The target was the PpiC domain of Ess1, a peptidyl-prolyl cis-trans isomerase from Saccharomyces cerevisiae. Its site combined a largely hydrophobic patch with surrounding loops and helices bearing both basic and acidic side chains.

Target sequence: PVRVRCLHILIKHKDSRRPASHRSENITISKQDATDELKTLITRLDDDSKTNSFEALAKERSDCSSYKRGGDLGWFGRGEMQPSFEDAAFQLKVGEVSDIVESGSGVHVIKRVG

Starting antibody Fv: VH: EVQLVQSGAEVKKPGSSVKVSCKASGGDFYDITISWVRQAPGQGLEWMGVIYPVFDDANYAQKFQGRVTITADESTSTAYMELSSLRSEDTAVYYCARRDLGFSRGEYWGQGTLVTVSS VL: NFMLTQPHSVSESPGKTVTISCTRSSGNNIRSLVQWYQQRPGSAPTTVIYENDKRPSGVPDRFSGSIDSSSNSASLTISGLKTEDEADYYCQSRDRSLNVRVFGGGTKLTVL

Predicted structure:
Amino acid sequence: PVRVRCLHILIKHKDSRRPASHRSENITISKQDATDELKTLITRLDDDSKTNSFEALAKERSDCSSYKRGGDLGWFGRGEMQPSFEDAAFQLKVGEVSDIVESGSGVHVIKRVG
Amino acid sequence: EVQLVQSGAEVKKPGSSVKVSCKASGGDFYDITISWVRQAPGQGLEWMGVIYPVFDDANYAQKFQGRVTITADESTSTAYMELSSLRSEDTAVYYCARRDLGFSRGEYWGQGTLVTVSS
Amino acid sequence: NFMLTQPHSVSESPGKTVTISCTRSSGNNIRSLVQWYQQRPGSAPTTVIYENDKRPSGVPDRFSGSIDSSSNSASLTISGLKTEDEADYYCQSRDRSLNVRVFGGGTKLTVL
Repeated sequence: PVRVRCLHILIKHKDSRRPASHRSENITISKQDATDELKTLITRLDDDSKTNSFEALAKERSDCSSYKRGGDLGWFGRGEMQPSFEDAAFQLKVGEVSDIVESGSGVHVIKRVG
Repeated sequence: EVQLVQSGAEVKKPGSSVKVSCKASGGDFYDITISWVRQAPGQGLEWMGVIYPVFDDANYAQKFQGRVTITADESTSTAYMELSSLRSEDTAVYYCARRDLGFSRGEYWGQGTLVTVSS
Repeated sequence: NFMLTQPHSVSESPGKTVTISCTRSSGNNIRSLVQWYQQRPGSAPTTVIYENDKRPSGVPDRFSGSIDSSSNSASLTISGLKTEDEADYYCQSRDRSLNVRVFGGGTKLTVL
């Protein structure tokens, strides 16, 4: 596809390029702790309920400003996002959720919705 | 409707810092990226870094790592570039450039900000 | 980082066609999205080509971009040259491993 629309959940850690977010001015958890926490959130997606929808989990936990929009990043093309994020997003089918993706921002899980 | 407006020219002493602002209007600030590019007198364009406001994350050219900080303030739709430990070689016009996420557009460029470093 | 090499200058007569090359110094994974910028004297740059070969709104179709993967290069072609095309032209490409962008050295186009 030329463009995709994705939701994502970001958990930042102490080694993120900017270890701060709306949740905390100083994020101190390790990358492994962030990864483990994200794995736990991903297991909640399997609990087919509205409180565990991707959007609800993004609003609850994401360190990205898109949390306000249920993790929705809108439409984007290639060359517009960080390479690891871009590569993962463009490999997804609509409705599919990625494995955990690392970038300089932190650790992500991505769902393609368009 | 889409605009980038930069702060005015500055004269700085060696060893000091400068912070240039770049206000974006039109569209959703979280749906853009902002890059910073400089051009010394008579020289070519030099890419400095980019910020992804939605992630609150910036990435820098290796040459500027440790001296440059690019930030964004979502409430005012403004990006900032701060360059520290200024030297005469940092005299340049500093541009911001915005890309709106999606396709069918190139980048829009700000008008440029002349920073002069002199004793 | 890699380097992008452009000719220092090119010239051609009005109405003719010019091609400006942009050759990557190393790395053979030509997956980069190449941008081209025009800068007239005293002005900010403007994008004339993005994503290798796409034109922003308002850029005439006489500007075109292309990629030659085998030579690890990109080209900007301007047909039907006009005196207003006299400017400096820069290519830019992404280093995907470092997630940084690199400009070519620039090409001064003179329209005689």

All structures and outcomes here came from computational prediction, and no binding was measured. Numbering runs sequentially along each chain; binder residues are marked VH or VL, and unmarked residues are the target's. Each variant was built on and compared with the reference, the best design so far, and its replacements were kept only if it became the new reference.

## Variant 1: VH V54I and VH R99N

VH Val54, in CDR-H2, lay against Cys64, Ser65, Ser66 and Leu73, while VH Arg99, in CDR-H3, rested on Glu80. Predicted affinity fell slightly. The isoleucine kept a backbone hydrogen bond with Ser65 but lost Cys64, and the shorter asparagine hardly reached Glu80. Either loss could have contributed.

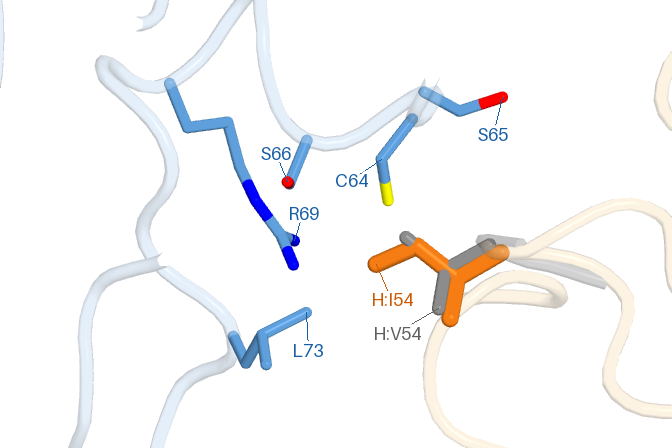
VH V54I beside Cys64, Ser65, Ser66 and Leu73, with the old side chain gray, the new one orange and target residues blue. Here and below, any dashes link polar atoms that lie close in one sampled model; only those that persist from model to model count as bonds in the text.

## Variant 2: VH T33L and VL L33Y

VH Thr33 grazed Glu80 from CDR-H1, and VL Leu33 leaned on Arg78 from CDR-L1. The pair probably impaired predicted binding. Yet VH Leu33 now met Glu80, and VL Tyr33 added Gly79 and a hydrogen bond to Glu86, so the contacts did not explain the result.

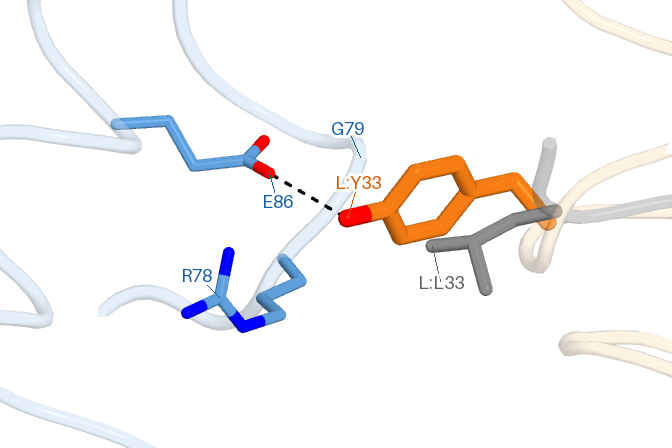
VL L33Y with Arg78, Gly79 and Glu86.

## Variant 3: VH Y30N and VH L101R

VH Tyr30, in CDR-H1, touched Ser65, and VH Leu101, in CDR-H3, touched Glu80. These replacements were predicted to improve binding, and the variant became the reference.

The asparagine made little contact, but the arginine stretched across Phe76, Glu80 and Met81. Salt bridges also appeared from VH Arg99 to Glu80 and from VH Glu74 to Lys68. A long, positive side chain plausibly suited this partly hydrophobic, partly acidic surface, although neither replacement was tested alone.

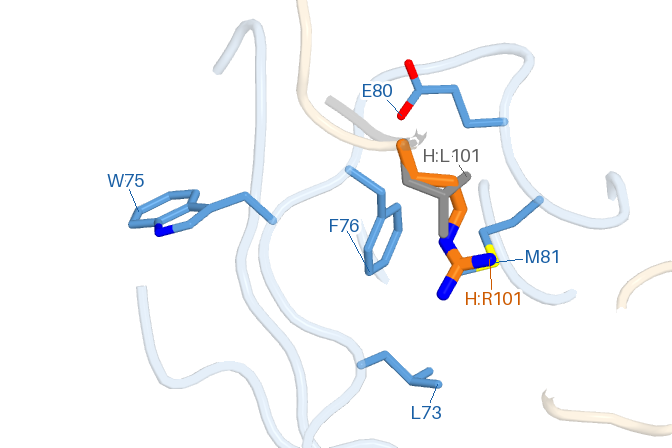
VH L101R near Phe76, Glu80 and Met81.

## Variant 4: VH Y52S and VH D56Y

In CDR-H2, VH Tyr52 covered Met81 and Gln82, and VH Asp56 formed a salt bridge with Arg18. Predicted affinity dropped sharply. The serine made no lasting contact, while the new tyrosine touched Lys12, Arg18 and Ala20 but offered no charge. Lost aromatic packing, lost charge pairing or both may have been responsible.

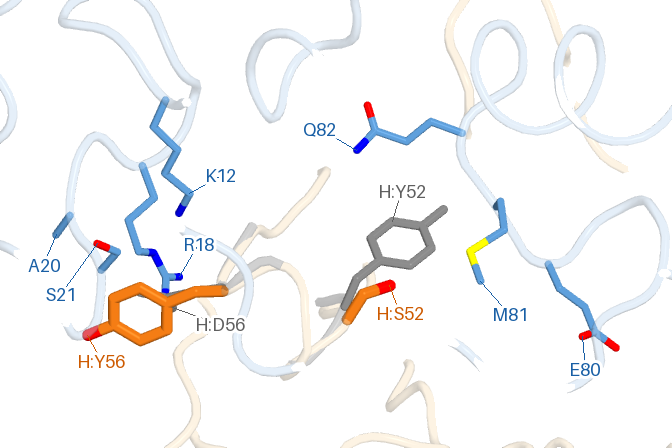
VH D56Y and VH Y52S with Arg18, Ala20, Met81 and Gln82.

## Variant 5: VH D31E and VL L33E

VH Asp31, in CDR-H1, paired with Arg69, and VL Leu33 sat against Arg78. By the model, this variant was less likely to bind. VH Glu31 preserved the salt bridge. VL Glu33 gained a hydrogen bond to the Gly79 backbone but approached Glu86, suggesting repulsion between the acids.

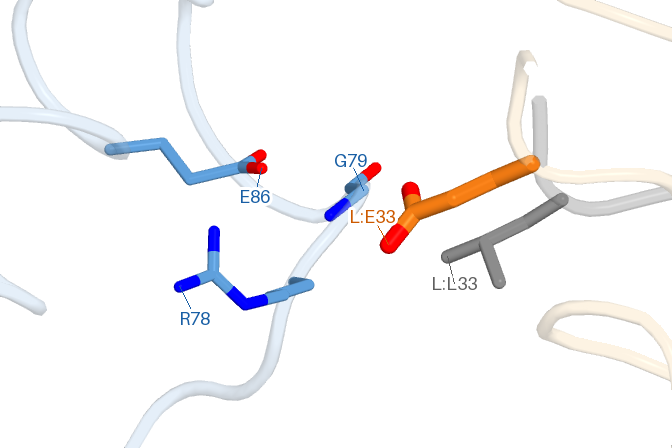
VL L33E beside Arg78, Gly79 and Glu86.

## Variant 6: VH D28Q

VH Asp28, also in CDR-H1, had its own salt bridge to Arg69. Predicted affinity was essentially unchanged. The glutamine found no stable partner, so this bridge appeared dispensable, perhaps because VH Asp31 still engaged the same arginine.

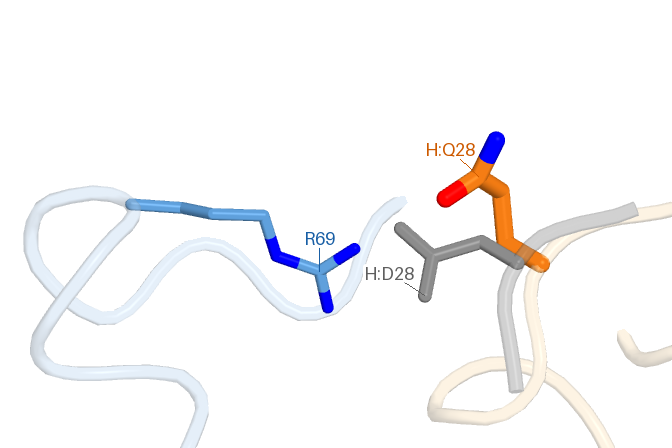
VH D28Q with Arg69.

## Variant 7: VH V54I

VH Val54 nestled against Cys64, Ser65, Ser66 and Leu73. On its own, the replacement was predicted to impair binding. The isoleucine and its neighbour VH Phe55 both lost Leu73, and the bridge from VH Arg99 to Glu80 disappeared. One extra carbon may have been enough to disturb a close fit.

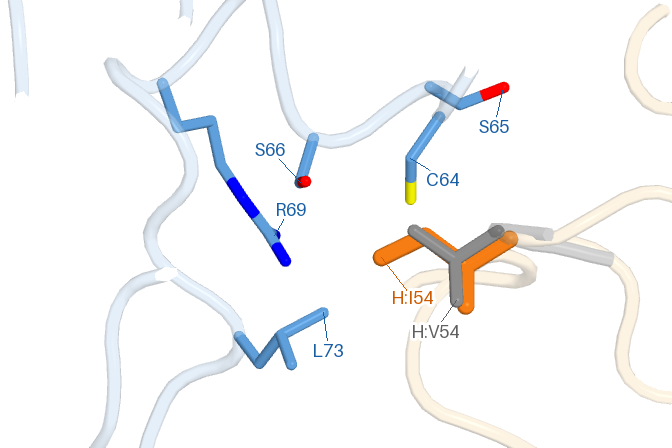
VH V54I near Cys64, Ser65, Ser66 and Leu73.

## Variant 8: VH D57M and VH G102V

VH Asp57, in CDR-H2, formed a salt bridge with Arg17 and hydrogen bonds with Gln82 and Ser105. In CDR-H3, the backbone of VH Gly102 bonded to Arg3 and Glu80. The model made this variant far less likely to bind and could not place it reliably. Methionine could not reproduce the aspartate's polar network, and valine may have strained the loop.

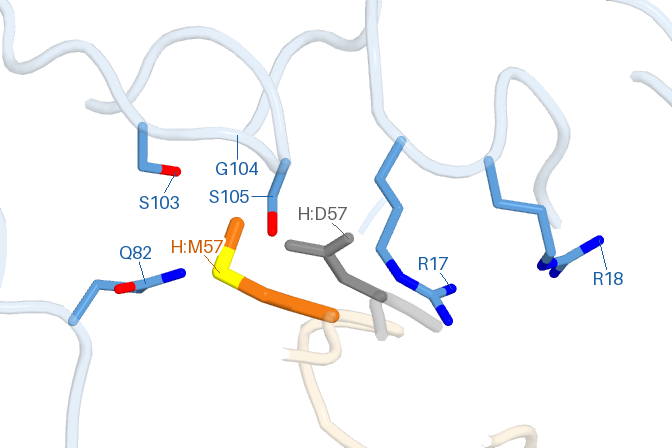
VH D57M with Arg17, Gln82 and Ser105.

## Variant 9: VH D56W and VL N99L

VH Asp56 paired with Arg18, while VL Asn99, in CDR-L3, rested on Pro83. Predicted affinity fell steeply, leaving no trustworthy complex to inspect. As in variant 4, an aromatic ring had displaced the acid facing Arg18, a plausible cause that was again not isolated.

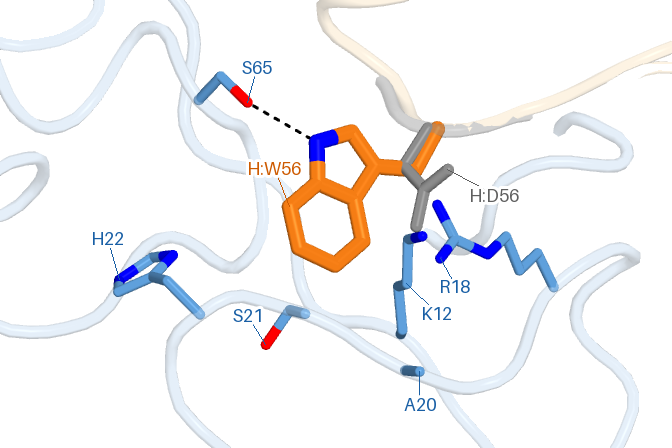
VH D56W near Lys12, Arg18 and Ala20.

## Variant 10: VH D57I and VL R94F

VH Asp57 engaged Arg17, Gln82 and Ser105; VL Arg94, in CDR-L3, bridged to Glu86 and hydrogen-bonded to the Met81 backbone. The replacements were predicted to impair binding severely. No dependable arrangement emerged, possibly because each removed the charge needed for a salt bridge.

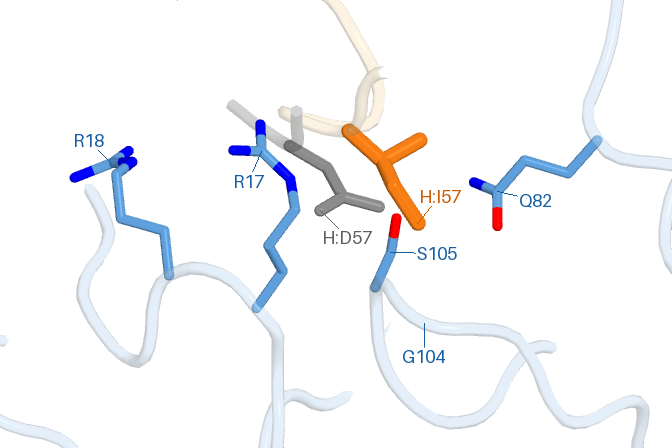
VH D57I beside Arg17, Gln82 and Ser105.

## Variant 11: VH V54I and VH R101P

VH Val54 occupied the patch around Ser65, and VH Arg101 spanned Phe76, Glu80 and Met81. Binding became much less likely, by the model, and the antibody's position was uncertain. Proline removed the long side chain and restricted the backbone, which may have compounded the isoleucine's earlier cost.

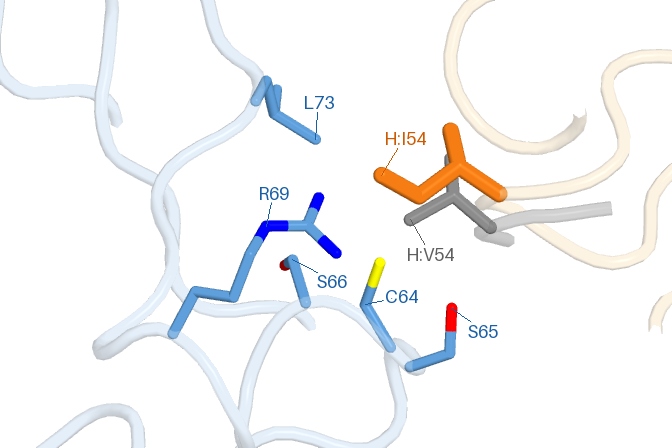
VH V54I with Cys64, Ser65, Ser66 and Leu73.

## Variant 12: VH F103K

VH Phe103, in CDR-H3, only brushed Glu80. Predicted affinity rose, making this the new reference. The lysine merely skimmed Arg3 and Glu80, so direct contacts did not account for the gain. A flexible, charged side chain may have suited the interface's edge better than a hydrophobic ring.

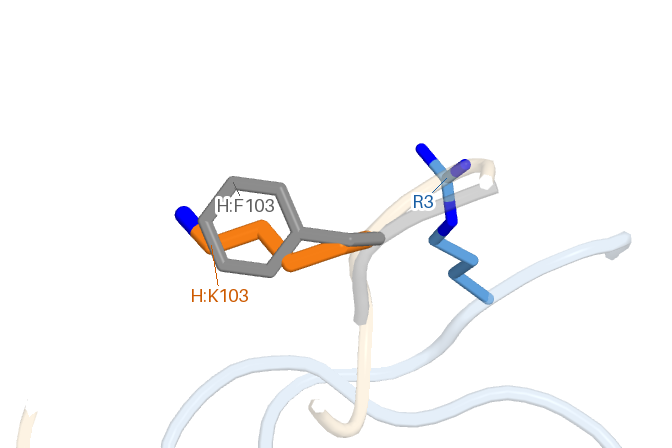
VH F103K near Arg3.

## Variant 13: VH F55S and VH K103Q

VH Phe55, in CDR-H2, sat among His8, Cys64, Leu73 and Met81, whereas VH Lys103 lightly touched Arg3 and Glu80. A large fall in predicted affinity followed, with no reliable binding geometry. Serine was probably too small and polar for the hydrophobic patch, though losing the lysine could also have mattered.

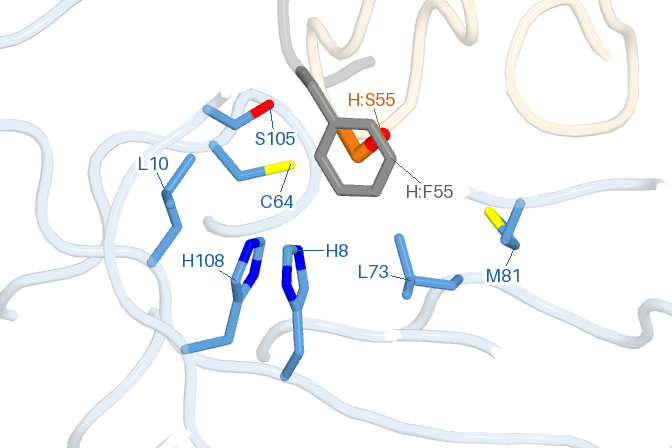
VH F55S with His8, Cys64, Leu73 and Met81.

## Variant 14: VH G102N and VL E51D

VH Gly102 hydrogen-bonded through its backbone to Arg3 and Glu80, and VL Glu51, in CDR-L2, lay near the similarly charged Glu80. The pair was predicted to impair binding. The shorter aspartate withdrew from the target, while the asparagine switched to the Trp75 backbone. VH Arg101 lost Phe76 and neared the positive Arg69, suggesting that a loop shift outweighed any relief from repulsion.

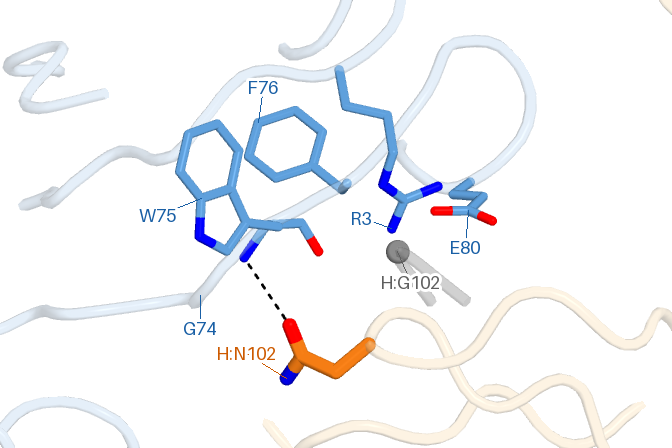
VH G102N beside Arg3, Trp75 and Glu80.

## Variant 15: VH R99K

VH Arg99 lay against Glu80 in a salt bridge. Predicted affinity held about level, and the reference kept its arginine. Lysine made the same bridge, suggesting that either positive side chain could serve.

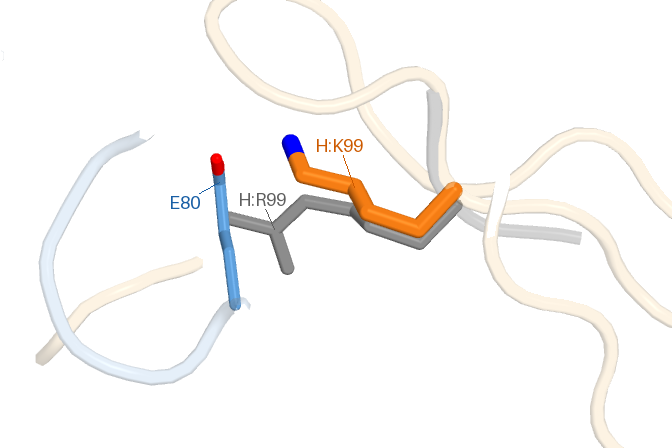
VH R99K with Glu80.

## Variant 16: VH N59Y and VH G102D

VH Asn59, in CDR-H2, touched Arg17, and VH Gly102 bonded to Arg3 and Glu80. Predicted affinity fell. The tyrosine gained a hydrogen bond to Gln82 as VH Asp57 lost its own. The new aspartate traded Glu80 for Trp75, as asparagine had, hinting that this loop preferred glycine, though no variant isolated that position.

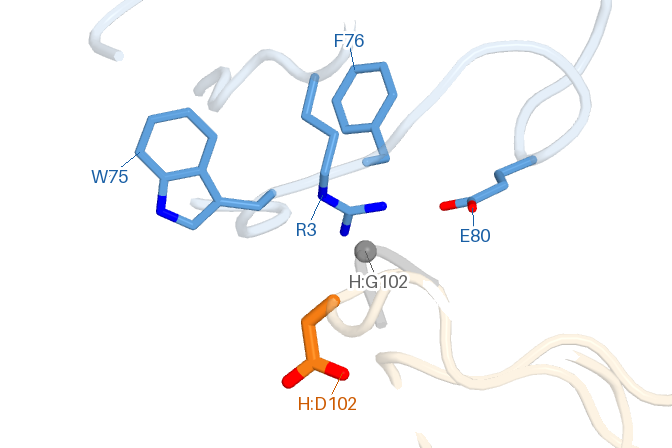
VH G102D near Arg3, Trp75 and Glu80.

## Variant 17: VH S104G and VL N99D

VH Ser104, in CDR-H3, scarcely reached Arg3, and VL Asn99 rested on Pro83. The model judged binding slightly more likely, and both replacements entered the reference. Each position kept its contacts, while VH Phe55 added Gln82. The cause of the small gain remained unclear.

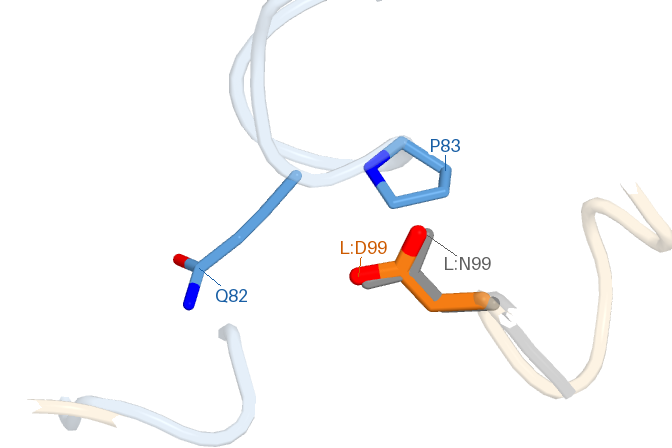
VL N99D beside Gln82 and Pro83.

## Variant 18: VH V54L and VH A58E

VH Val54 contacted Cys64, Ser65, Ser66 and Leu73, and the backbone of nearby VH Ala58 bonded to Arg17. Predicted affinity fell greatly. Both new residues retained those partners, but VH Phe55 lost Leu73 and Gln82, and VL Arg94 lost its bridge to Glu86. The larger leucine may have displaced its neighbour, although the glutamate's share was unknown.

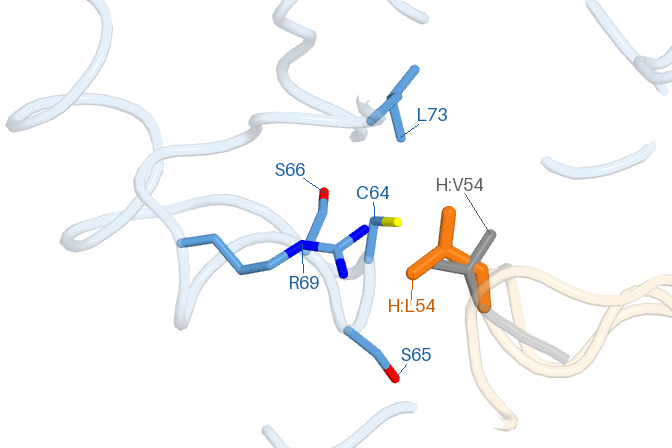
VH V54L with Cys64, Ser65, Ser66 and Leu73.

## The resulting design

Variant 17 was the best overall, carrying VH Y30N, L101R, F103K and S104G with VL N99D. Its interface was confidently modelled, and it was predicted to bind far better than the start.

Final sequence: VH: EVQLVQSGAEVKKPGSSVKVSCKASGGDFNDITISWVRQAPGQGLEWMGVIYPVFDDANYAQKFQGRVTITADESTSTAYMELSSLRSEDTAVYYCARRDRGKGRGEYWGQGTLVTVSS VL: NFMLTQPHSVSESPGKTVTISCTRSSGNNIRSLVQWYQQRPGSAPTTVIYENDKRPSGVPDRFSGSIDSSSNSASLTISGLKTEDEADYYCQSRDRSLDVRVFGGGTKLTVL

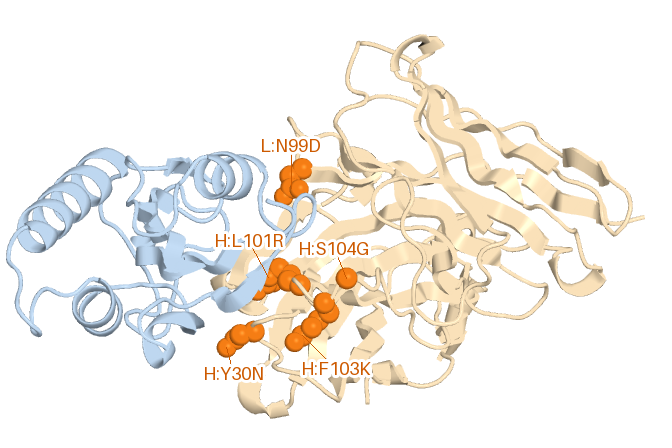
The final complex, with the target pale blue, the binder pale orange and side chains differing from the start as orange spheres.

The predictions favored a closely fitted hydrophobic centre in CDR-H2: compact VH Val54 by Ser65, aromatic VH Phe55 among His8, Leu73 and Met81, and VH Tyr52 over Met81 and Gln82. Around it they favored complementary charges, with acidic VH Asp56 and VH Asp57 facing Arg18 and Arg17, arginine or lysine at VH 99 facing Glu80, and VL Arg94 facing Glu86. CDR-H3 did best with a long arginine at VH 101, glycine at VH 102 and lysine at VH 103.

Many of these preferences were inferred from paired replacements. With that caution, the predictions argued against enlarging VH Val54, shrinking the central aromatics, making the CDR-H2 acids hydrophobic, restricting the CDR-H3 backbone, or placing an acid at VL 33 beside Glu86.